The target is an HPt domain-containing protein from a Rhodospirillaceae bacterium.

Target sequence: MWSSGRLEMDKITMANDPQDLSQKLAHLQAKYIAQFESRFDNITAALELLQGQNSLEDKAEGLKTLEYLTHKLAGSGATYGFPEITLAAKKIERACLQIKKTGQTLSTKDYDQLVLLVQDLAEAKPEN

Starting minibinder sequence: EDIIDMLIEILDEPIDADYAELHARLREVLDIAEEQLRRGDDEVLREIVRVARRMLDAYFDYN

Structure prediction before any mutation:
Amino acid sequence: MWSSGRLEMDKITMANDPQDLSQKLAHLQAKYIAQFESRFDNITAALELLQGQNSLEDKAEGLKTLEYLTHKLAGSGATYGFPEITLAAKKIERACLQIKKTGQTLSTKDYDQLVLLVQDLAEAKPEN
Amino acid sequence: EDIIDMLIEILDEPIDADYAELHARLREVLDIAEEQLRRGDDEVLREIVRVARRMLDAYFDYN
């Protein structure tokens, strides 16, 4: 049992394999971009909750959702070679946090700023 | 524990976790990779360090 050479070979740690890392990163990169359109649609929907005719509760939910979604999107953009996505998403997240700090009421200026920042995010996606 | 898989798991779950927990896991990967690099140079370990540091820089603003 303990003398089997097969068990010793099974325990040999594989050397770090550049193709394994590269393939796994490429898979995550493809997944990130494939999900971007759906995430952006959800960002746009959250932005729509912030419009002036909506209730304070809907606006609070929209701001929270927008912060969460842009936080998610920023976390790995630069890592996969899309730094413009990370930068644009971080700007939206920071604006959401700043509005939340001040914010009983989302101002027209705050909303207009978020619209422009979301437009910048739309332009940050690489052309394929 | 396979360091490639550790990094990939962190990258696959970028935002659902607590900022502090994600940051701690990523620093752990960095510490392991840098310690192994002190024992011998390795192209994959250098790439892991580069990827982990890029994520830390892009995701966590220290100012």
């Amino acid at each position: 049992m303990w003398s089997s050479g097969r068990l010793e070979m099974d325990k040999i740690t594989m050397a770090n394999d550049p193709q394994d890392l590269s393939q796994k990163l490429a898979h995550l990169q493809a997944k990130y971009i494939a999900q971007f359109e759906s995430r952006f649609d959800n960002i746009t929907a959250a932005l729509e909750l912030l419009q002036g005719q909506n209730s304070l509760e809907d606006k609070a939910e929209g701001l929270k959702t927008l912060e969460y979604l842009t936080h998610k999107l920023a976390g790995s953009g630069a890592t996969y070679g899309f730094p413009e996505i990370t930068l644009a998403a971080k700007k939206i997240e920071r604006a959401c946090l700043q509005i939340k700090k001040t914010g009983q009421t989302l101002s027209t200026k705050d909303y207009d700023q978020l619209v422009l920042l979301v437009q910048d995010l739309a332009e940050a996606k690489p052309e394929n | 524990e396979d360091i490639i898989d550790m990094l990939i798991e962190i990258l696959d779950e970028p935002i659902d976790a607590d900022y502090a927990e994600l940051h701690a896991r990523l620093r752990e990967v960095l510490d392991i990779a840098e310690e192994q690099l002190r024992r011998g140079d390795d192209e994959v370990l250098r790439e892991i360090v580069r990827v982990a540091r890029r994520m830390l820089d892009a995701y966590f603003d220290y100012n």

All structures and binding outcomes described here are computed predictions, not measurements.

Q: How does the pair L11E and P14E alter the way the binder is predicted to recognise the target?

A: Recognition worsens relative to the starting design, which remains the template (the best design so far, on which each variant is built). Binder Leu11, in the first helix, packs against target Leu28, Thr79 and Tyr80 and forms a backbone hydrogen bond to Tyr80, while binder Pro14 sits in a loop without steady contact. The variant cannot be placed reliably on the target. A charge on a largely nonpolar patch is a plausible cause, but losing the proline may also loosen the loop.

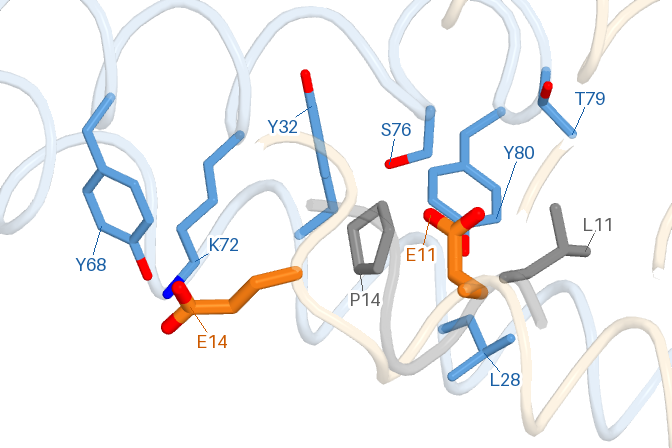
Overlaid close-up of L11E and P14E near target Leu28, Thr79 and Tyr80, with old side chains in gray, new ones in orange and target residues in blue. Throughout, dashed lines are the polar contacts of just the one model drawn; some don't hold up in repeat predictions, and the text doesn't count them.

Q: Is the variant with D2S and I15E predicted to be worse at binding the target than the template?

A: No, it is better, and it becomes the template. Binder Asp2 lies near the like-charged target Asp20, whereas Ser2 makes no steady contact, although binder Asp5 now approaches Asp20. In the loop after the first helix, binder Ile15 packs against target His71, Lys72 and Leu73. Glu15 instead lies against Arg39 and Lys72, with a salt bridge to the first and a backbone hydrogen bond to the second. An acid plausibly suits these basic neighbours, but either replacement could be responsible.

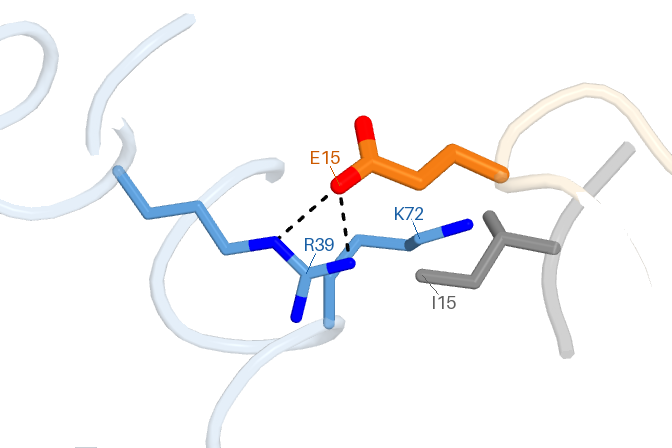
Overlaid close-up of I15E with target Arg39 and Lys72.

Q: Would L11R with Y59D be expected to tighten or loosen the grip on the target?

A: Loosen it greatly, so the template stays. Binder Leu11 rests on target Leu28, and binder Tyr59, in the third helix, rests on target Gly75. With both turned into charged residues, no dependable pose emerges. Position 11 has now fared poorly with either charge, which suggests a need for a nonpolar side chain, though each time a second replacement is present.

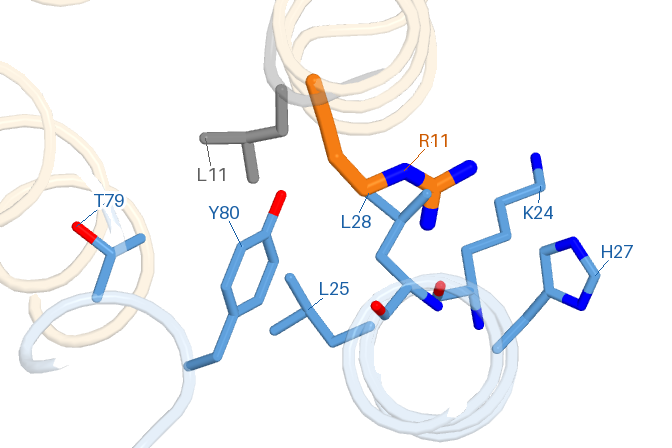
Overlaid close-up of L11R with target Leu28, Thr79 and Tyr80.

Q: Is predicted binding preserved, improved or reduced following D5E and E47D?

A: Sharply reduced, and neither is kept. Binder Asp5 forms a salt bridge with target Lys24, and Glu47 in the binder's third helix packs against target Leu21. Both replacements preserve charge, yet the variant has no convincing bound position. Length may be what matters: an extra methylene could misplace the salt bridge, or one fewer could leave position 47 short of the leucine.

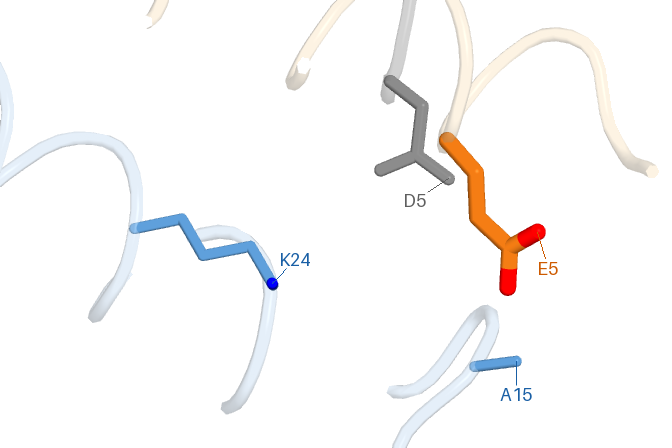
Close-up of D5E with target Ala15 and Lys24.

Q: Is the variant with D12T and R54W predicted to bind more tightly than the template?

A: No; predicted binding is far weaker, and the template stands. Binder Asp12 packs against target Leu28 and pairs with Lys31, while binder Arg54, in the third helix, only grazes target Ala78 and Thr79. The variant's placement is uncertain. Threonine cannot form the salt bridge, and a rigid tryptophan may not fit where a flexible arginine does, but the two effects cannot be separated.

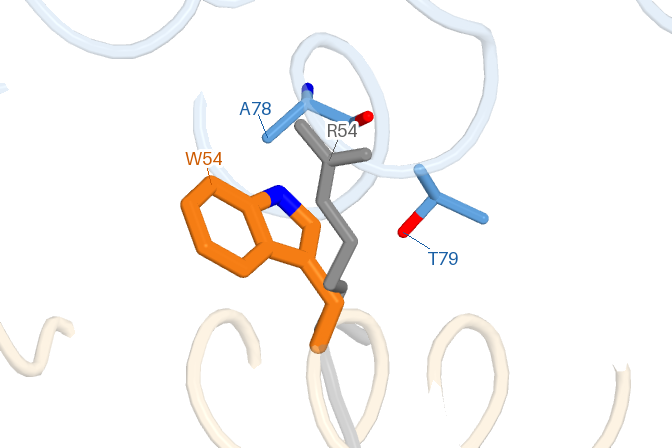
Overlaid close-up of R54W with target Ala78 and Thr79.

Q: Does the variant with D5Y and D12Y hold the target more tightly than the template does, as modelled?

A: No, much less tightly, so it is dropped. These two aspartates of the binder's first helix pair with target Lys24 and Lys31. Tyrosines remove both charges and add bulk, and no reliable complex results. The lysines probably favor acidic partners over extra aromatic surface.

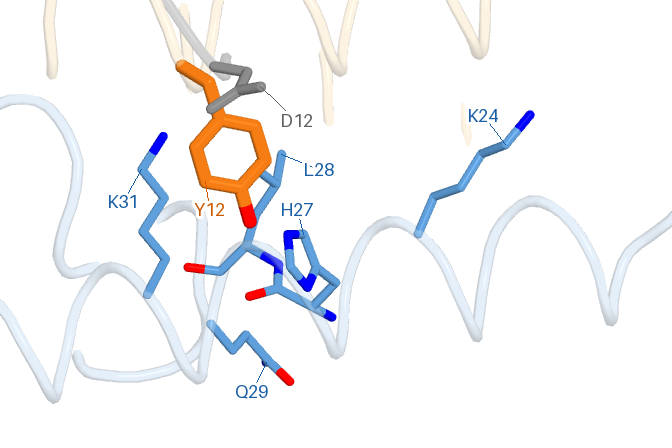
Overlaid close-up of D12Y with target Lys24, Leu28 and Lys31.

Q: How does I8L alter predicted recognition of the target?

A: Recognition worsens greatly, and the template keeps Ile8. This residue in the binder's first helix nestles against target Lys24, Leu25 and Leu28, and with leucine the binder no longer settles into a credible pose. The replacement comes alone, so the loss belongs to it. Leucine matches isoleucine in size and is similarly nonpolar, but it branches one carbon further out, which suggests that this site reads shape closely.

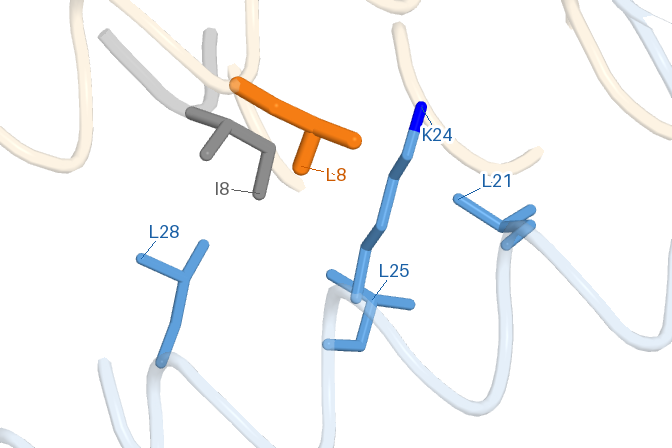
Close-up of I8L with target Leu21, Lys24, Leu25 and Leu28.

Q: Is the variant with I8R and Y59Q computed to bind worse than the template?

A: Yes, far worse, and it is set aside. It gives up the packing of binder Ile8 against target Lys24, Leu25 and Leu28 and the ring of binder Tyr59 over target Gly75, and its bound position is unresolved. A site that rejects even leucine is unlikely to welcome a long cation beside Lys24, though Y59Q may contribute too.

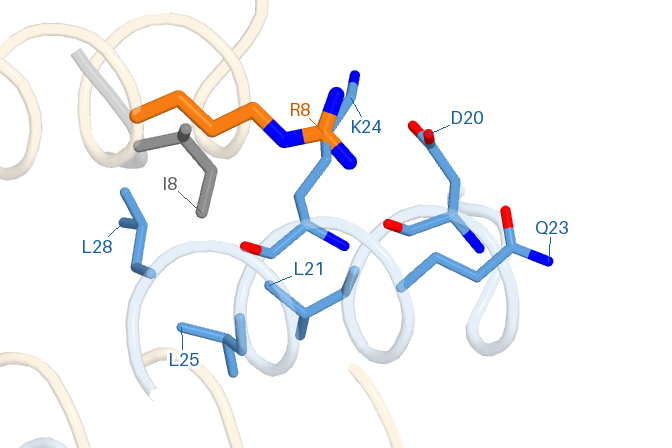
Overlaid close-up of I8R with target Lys24, Leu25 and Leu28.

Q: Would Y62W tighten or loosen the predicted grip on the target?

A: Neither, likely, so the template is unchanged. Tyr62, near the binder's C-terminus, packs against target His71 and Lys90. Trp62 makes no lasting contact, while binder Glu15 gains a backbone hydrogen bond to target Tyr68. The tyrosine's packing appears dispensable.

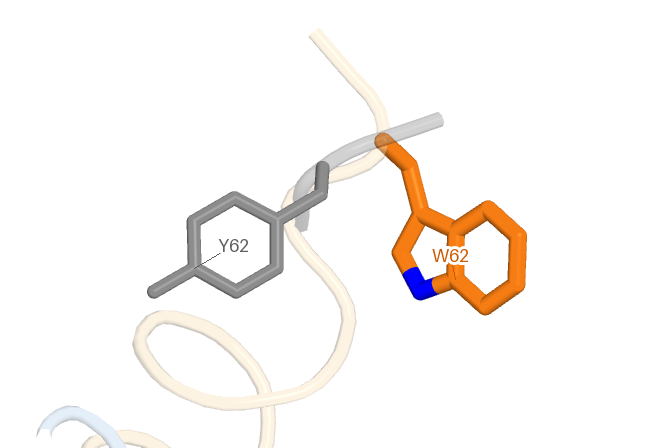
Overlaid close-up of Y62W, with no target residue near enough to be drawn.

Q: Following A58D, is modelled binding preserved, improved or reduced?

A: Improved, and this variant becomes the template. Ala58, in the binder's third helix, only brushes target Ala74, Gly75, Thr86 and Lys90. Asp58 packs against Gly75 and forms a salt bridge with Lys90, the likely source of the gain.

Other contacts shift too. Binder Tyr59 gains packing and a backbone hydrogen bond with target His71, while binder Leu11 loses its bond to target Tyr80. Binder Glu15 gains a backbone hydrogen bond to target Tyr68 but gives up its Arg39 salt bridge and its packing on Lys72, so those contacts seem not to be essential.

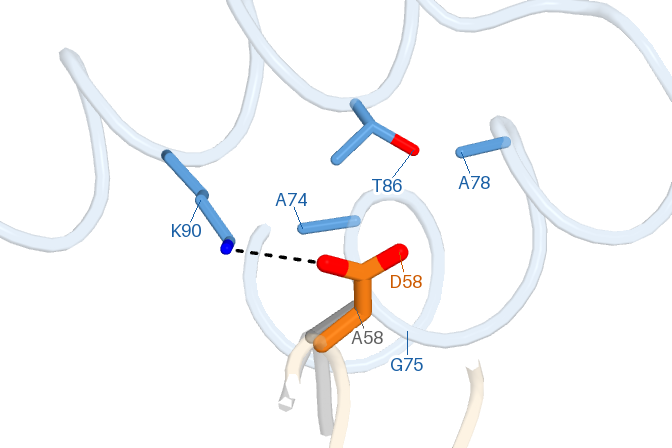
Close-up of A58D with target Gly75, Thr86 and Lys90.

Q: Is the E15Y variant expected to bind more tightly than the template?

A: No; computed binding is weaker, and Glu15 stays. In the template, this binder residue has only its backbone hydrogen bond to target Tyr68. Tyr15 packs against target Arg39, Tyr68 and Lys72 and makes a backbone hydrogen bond to Lys72, and binder Tyr19 gains contact with target His71. The added contacts do not explain the decline. Perhaps a negative charge near Arg39 and Lys72 helps even without a steady salt bridge.

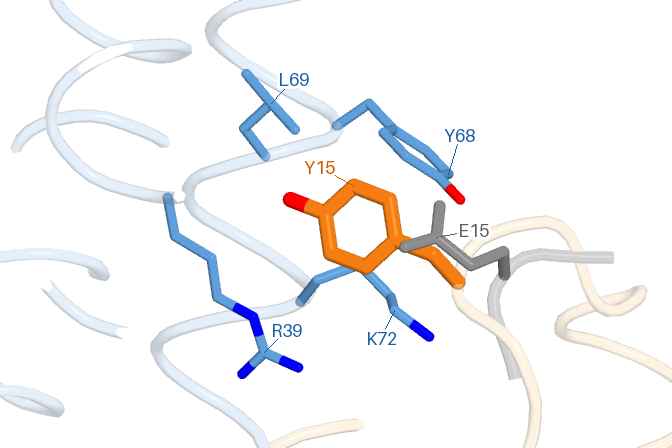
Close-up of E15Y with target Arg39, Tyr68 and Lys72.

Q: Does the variant with E1P and Y62V bind more tightly than the template in the prediction?

A: Yes, more tightly, and both replacements pass into the template. Binder position 1 has no steady target contact as either glutamate or proline. Binder Tyr62 has none in the outgoing template either, whereas Val62 lightly touches target Glu93, Arg94 and Leu97, and binder Asn63 gains a backbone hydrogen bond to Arg94. A smaller residue may let the tail lie closer to the target, but an effect of E1P cannot be excluded.

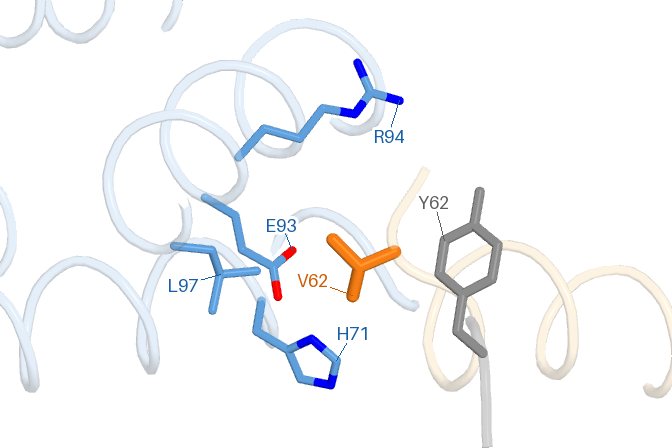
Overlaid close-up of Y62V with target Glu93, Arg94 and Leu97.

Q: How do R54I and Y59R together alter the computed recognition of the target?

A: Recognition becomes much worse, and neither is adopted. Binder Arg54 now packs against target Ala78 and Thr79, and binder Tyr59 lies on target His71 and Gly75 with a backbone hydrogen bond to His71. The variant finds no trustworthy pose. Glycine leaves an open surface that a flat ring can cover, which may be why aspartate, glutamine and arginine at position 59 all accompany large losses. None of them is tested alone, however.

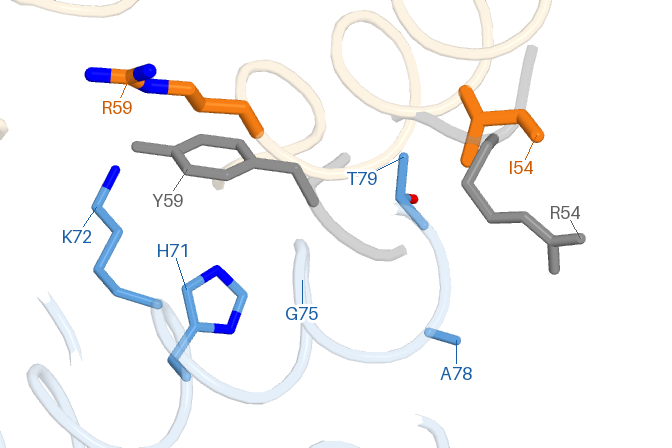
Close-up of Y59R and R54I with target His71, Gly75, Ala78 and Thr79.

Q: Is the E28R variant a worse predicted binder than the template?

A: No, it is about equivalent, and the template is retained. Position 28, in the binder's second helix, makes no steady contact with the target as either residue, which probably explains why even a charge reversal passes unnoticed.

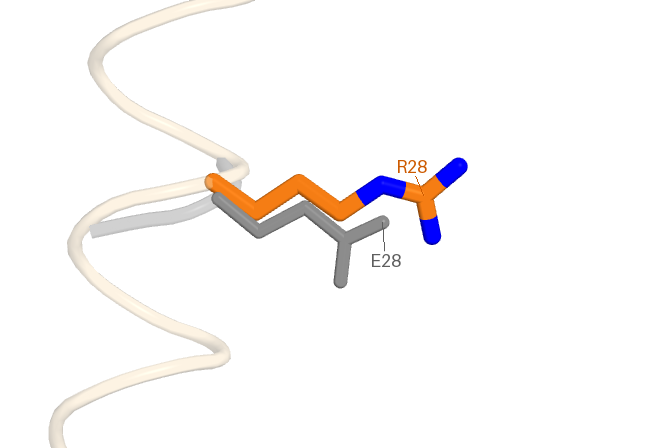
Close-up of E28R, with no target residue near enough to be drawn.

Q: Would I3L with V51I be expected to tighten or loosen the grip?

A: Neither, likely, and they are not carried forward. Binder Ile3 just reaches target Asn16, and Leu3 loses that touch. In the binder's third helix, Val51 skims target Leu25 and Thr79, while the larger Ile51 packs against Leu25. These small changes may be unimportant or may cancel.

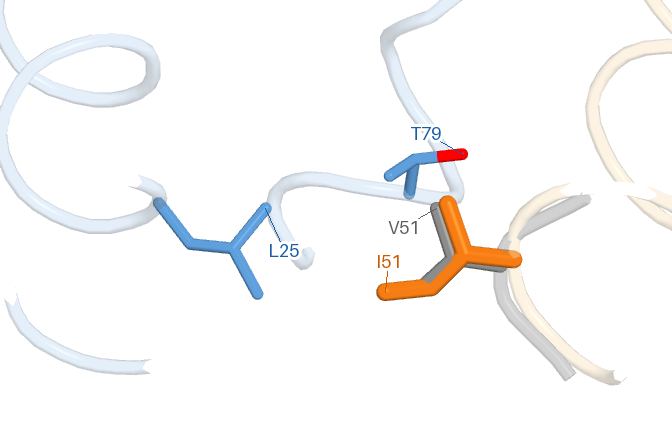
Close-up of V51I with target Leu25 and Thr79.

Q: Is predicted binding preserved, improved or reduced following I3L and L7F?

A: Greatly reduced, so the template stands. Binder Leu3 again loses touch with target Asn16. Binder Leu7 has no steady target contact, whereas Phe7 packs against target Leu21, and binder Tyr19 gains contact with target His71. However, binder Arg54 loses its packing on target Thr79, binder Asp58 loses its packing on target Gly75, and binder Asp5 moves away from target Asp20. Since I3L is tolerated alongside V51I, the phenylalanine is the likelier cause, perhaps by nudging the third helix out of place.

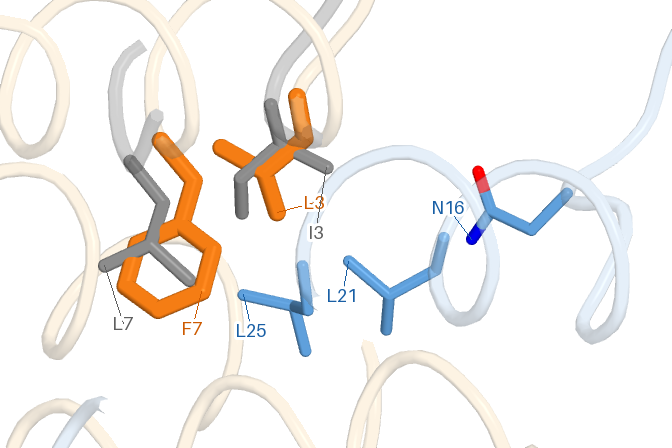
Close-up of L7F and I3L with target Asn16, Leu21 and Leu25.

Q: Is the variant with I3P and D12K modelled as binding more tightly than the template?

A: No; predicted binding is far weaker, and it is discarded. Binder Ile3 makes only slight contact with target Asn16, but binder Asp12 packs against target Leu28 and pairs with Lys31. The variant has no well-defined bound position. Lysine would turn that attraction into repulsion, in keeping with the other losses seen when Asp12 is replaced, although proline could also disturb the start of the binder's first helix.

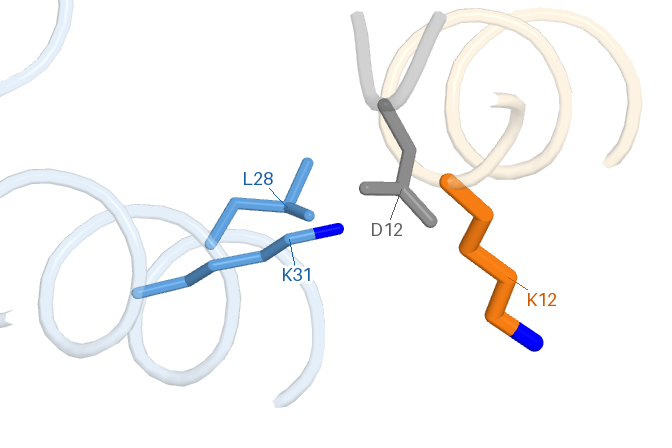
Overlaid close-up of D12K with target Leu28 and Lys31.

Q: Does the variant with I4T and G40E have a tighter predicted hold than the template?

A: No, it is expected to bind less tightly, and the template stays. Ile4, in the binder's first helix, packs against target Asn16 and Leu21, while the smaller, more polar Thr4 keeps only Leu21. Binder position 40 makes no steady contact before or after. Thinner packing could explain the loss, but so could removing a flexible glycine from a loop.

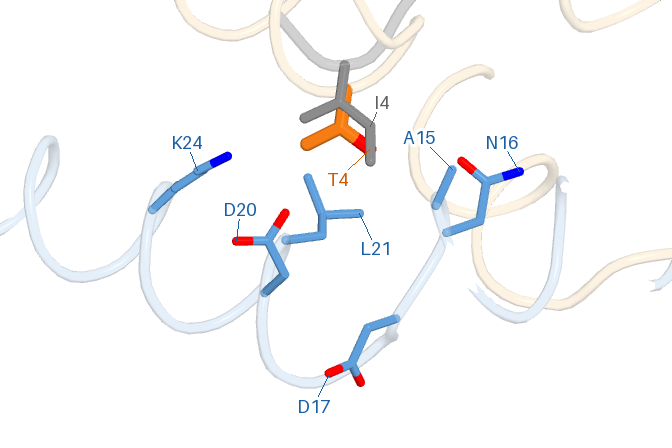
Close-up of I4T with target Asn16 and Leu21.

The best design overall carries E1P, D2S, I15E, A58D and Y62V. It is predicted to bind far better than the starting design, with a confidently modelled interface.

Final sequence: PSIIDMLIEILDEPEDADYAELHARLREVLDIAEEQLRRGDDEVLREIVRVARRMLDDYFDVN

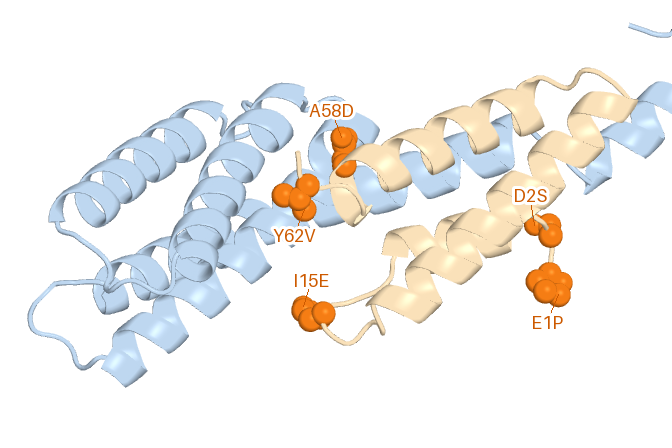
The whole final complex, with the target in pale blue, the binder in pale orange and side chains that differ from the start as orange spheres.

The predictions favor a binder whose first helix lays nonpolar side chains along target Leu21, Leu25 and Leu28: Ile4, Leu11 and especially Ile8, where even leucine is costly. Beside these, they favor the short acids Asp5 and Asp12 facing target Lys24 and Lys31. On the binder's third helix, they favor Asp58 paired with target Lys90, the one gain traced to a single replacement. They also support keeping Glu47 against target Leu21, Arg54 over Ala78 and Thr79, and the Tyr59 ring on His71 and Gly75, though these are only changed in pairs. Glutamate is preferred to tyrosine at binder position 15, and a small residue at 62 may help the tail reach target Arg94.

The predictions argue against charges at binder positions 8 and 11, losing the acids at 5 and 12, and added bulk at 7. They also caution against assuming that a conservative replacement is safe or that more contacts mean tighter predicted binding.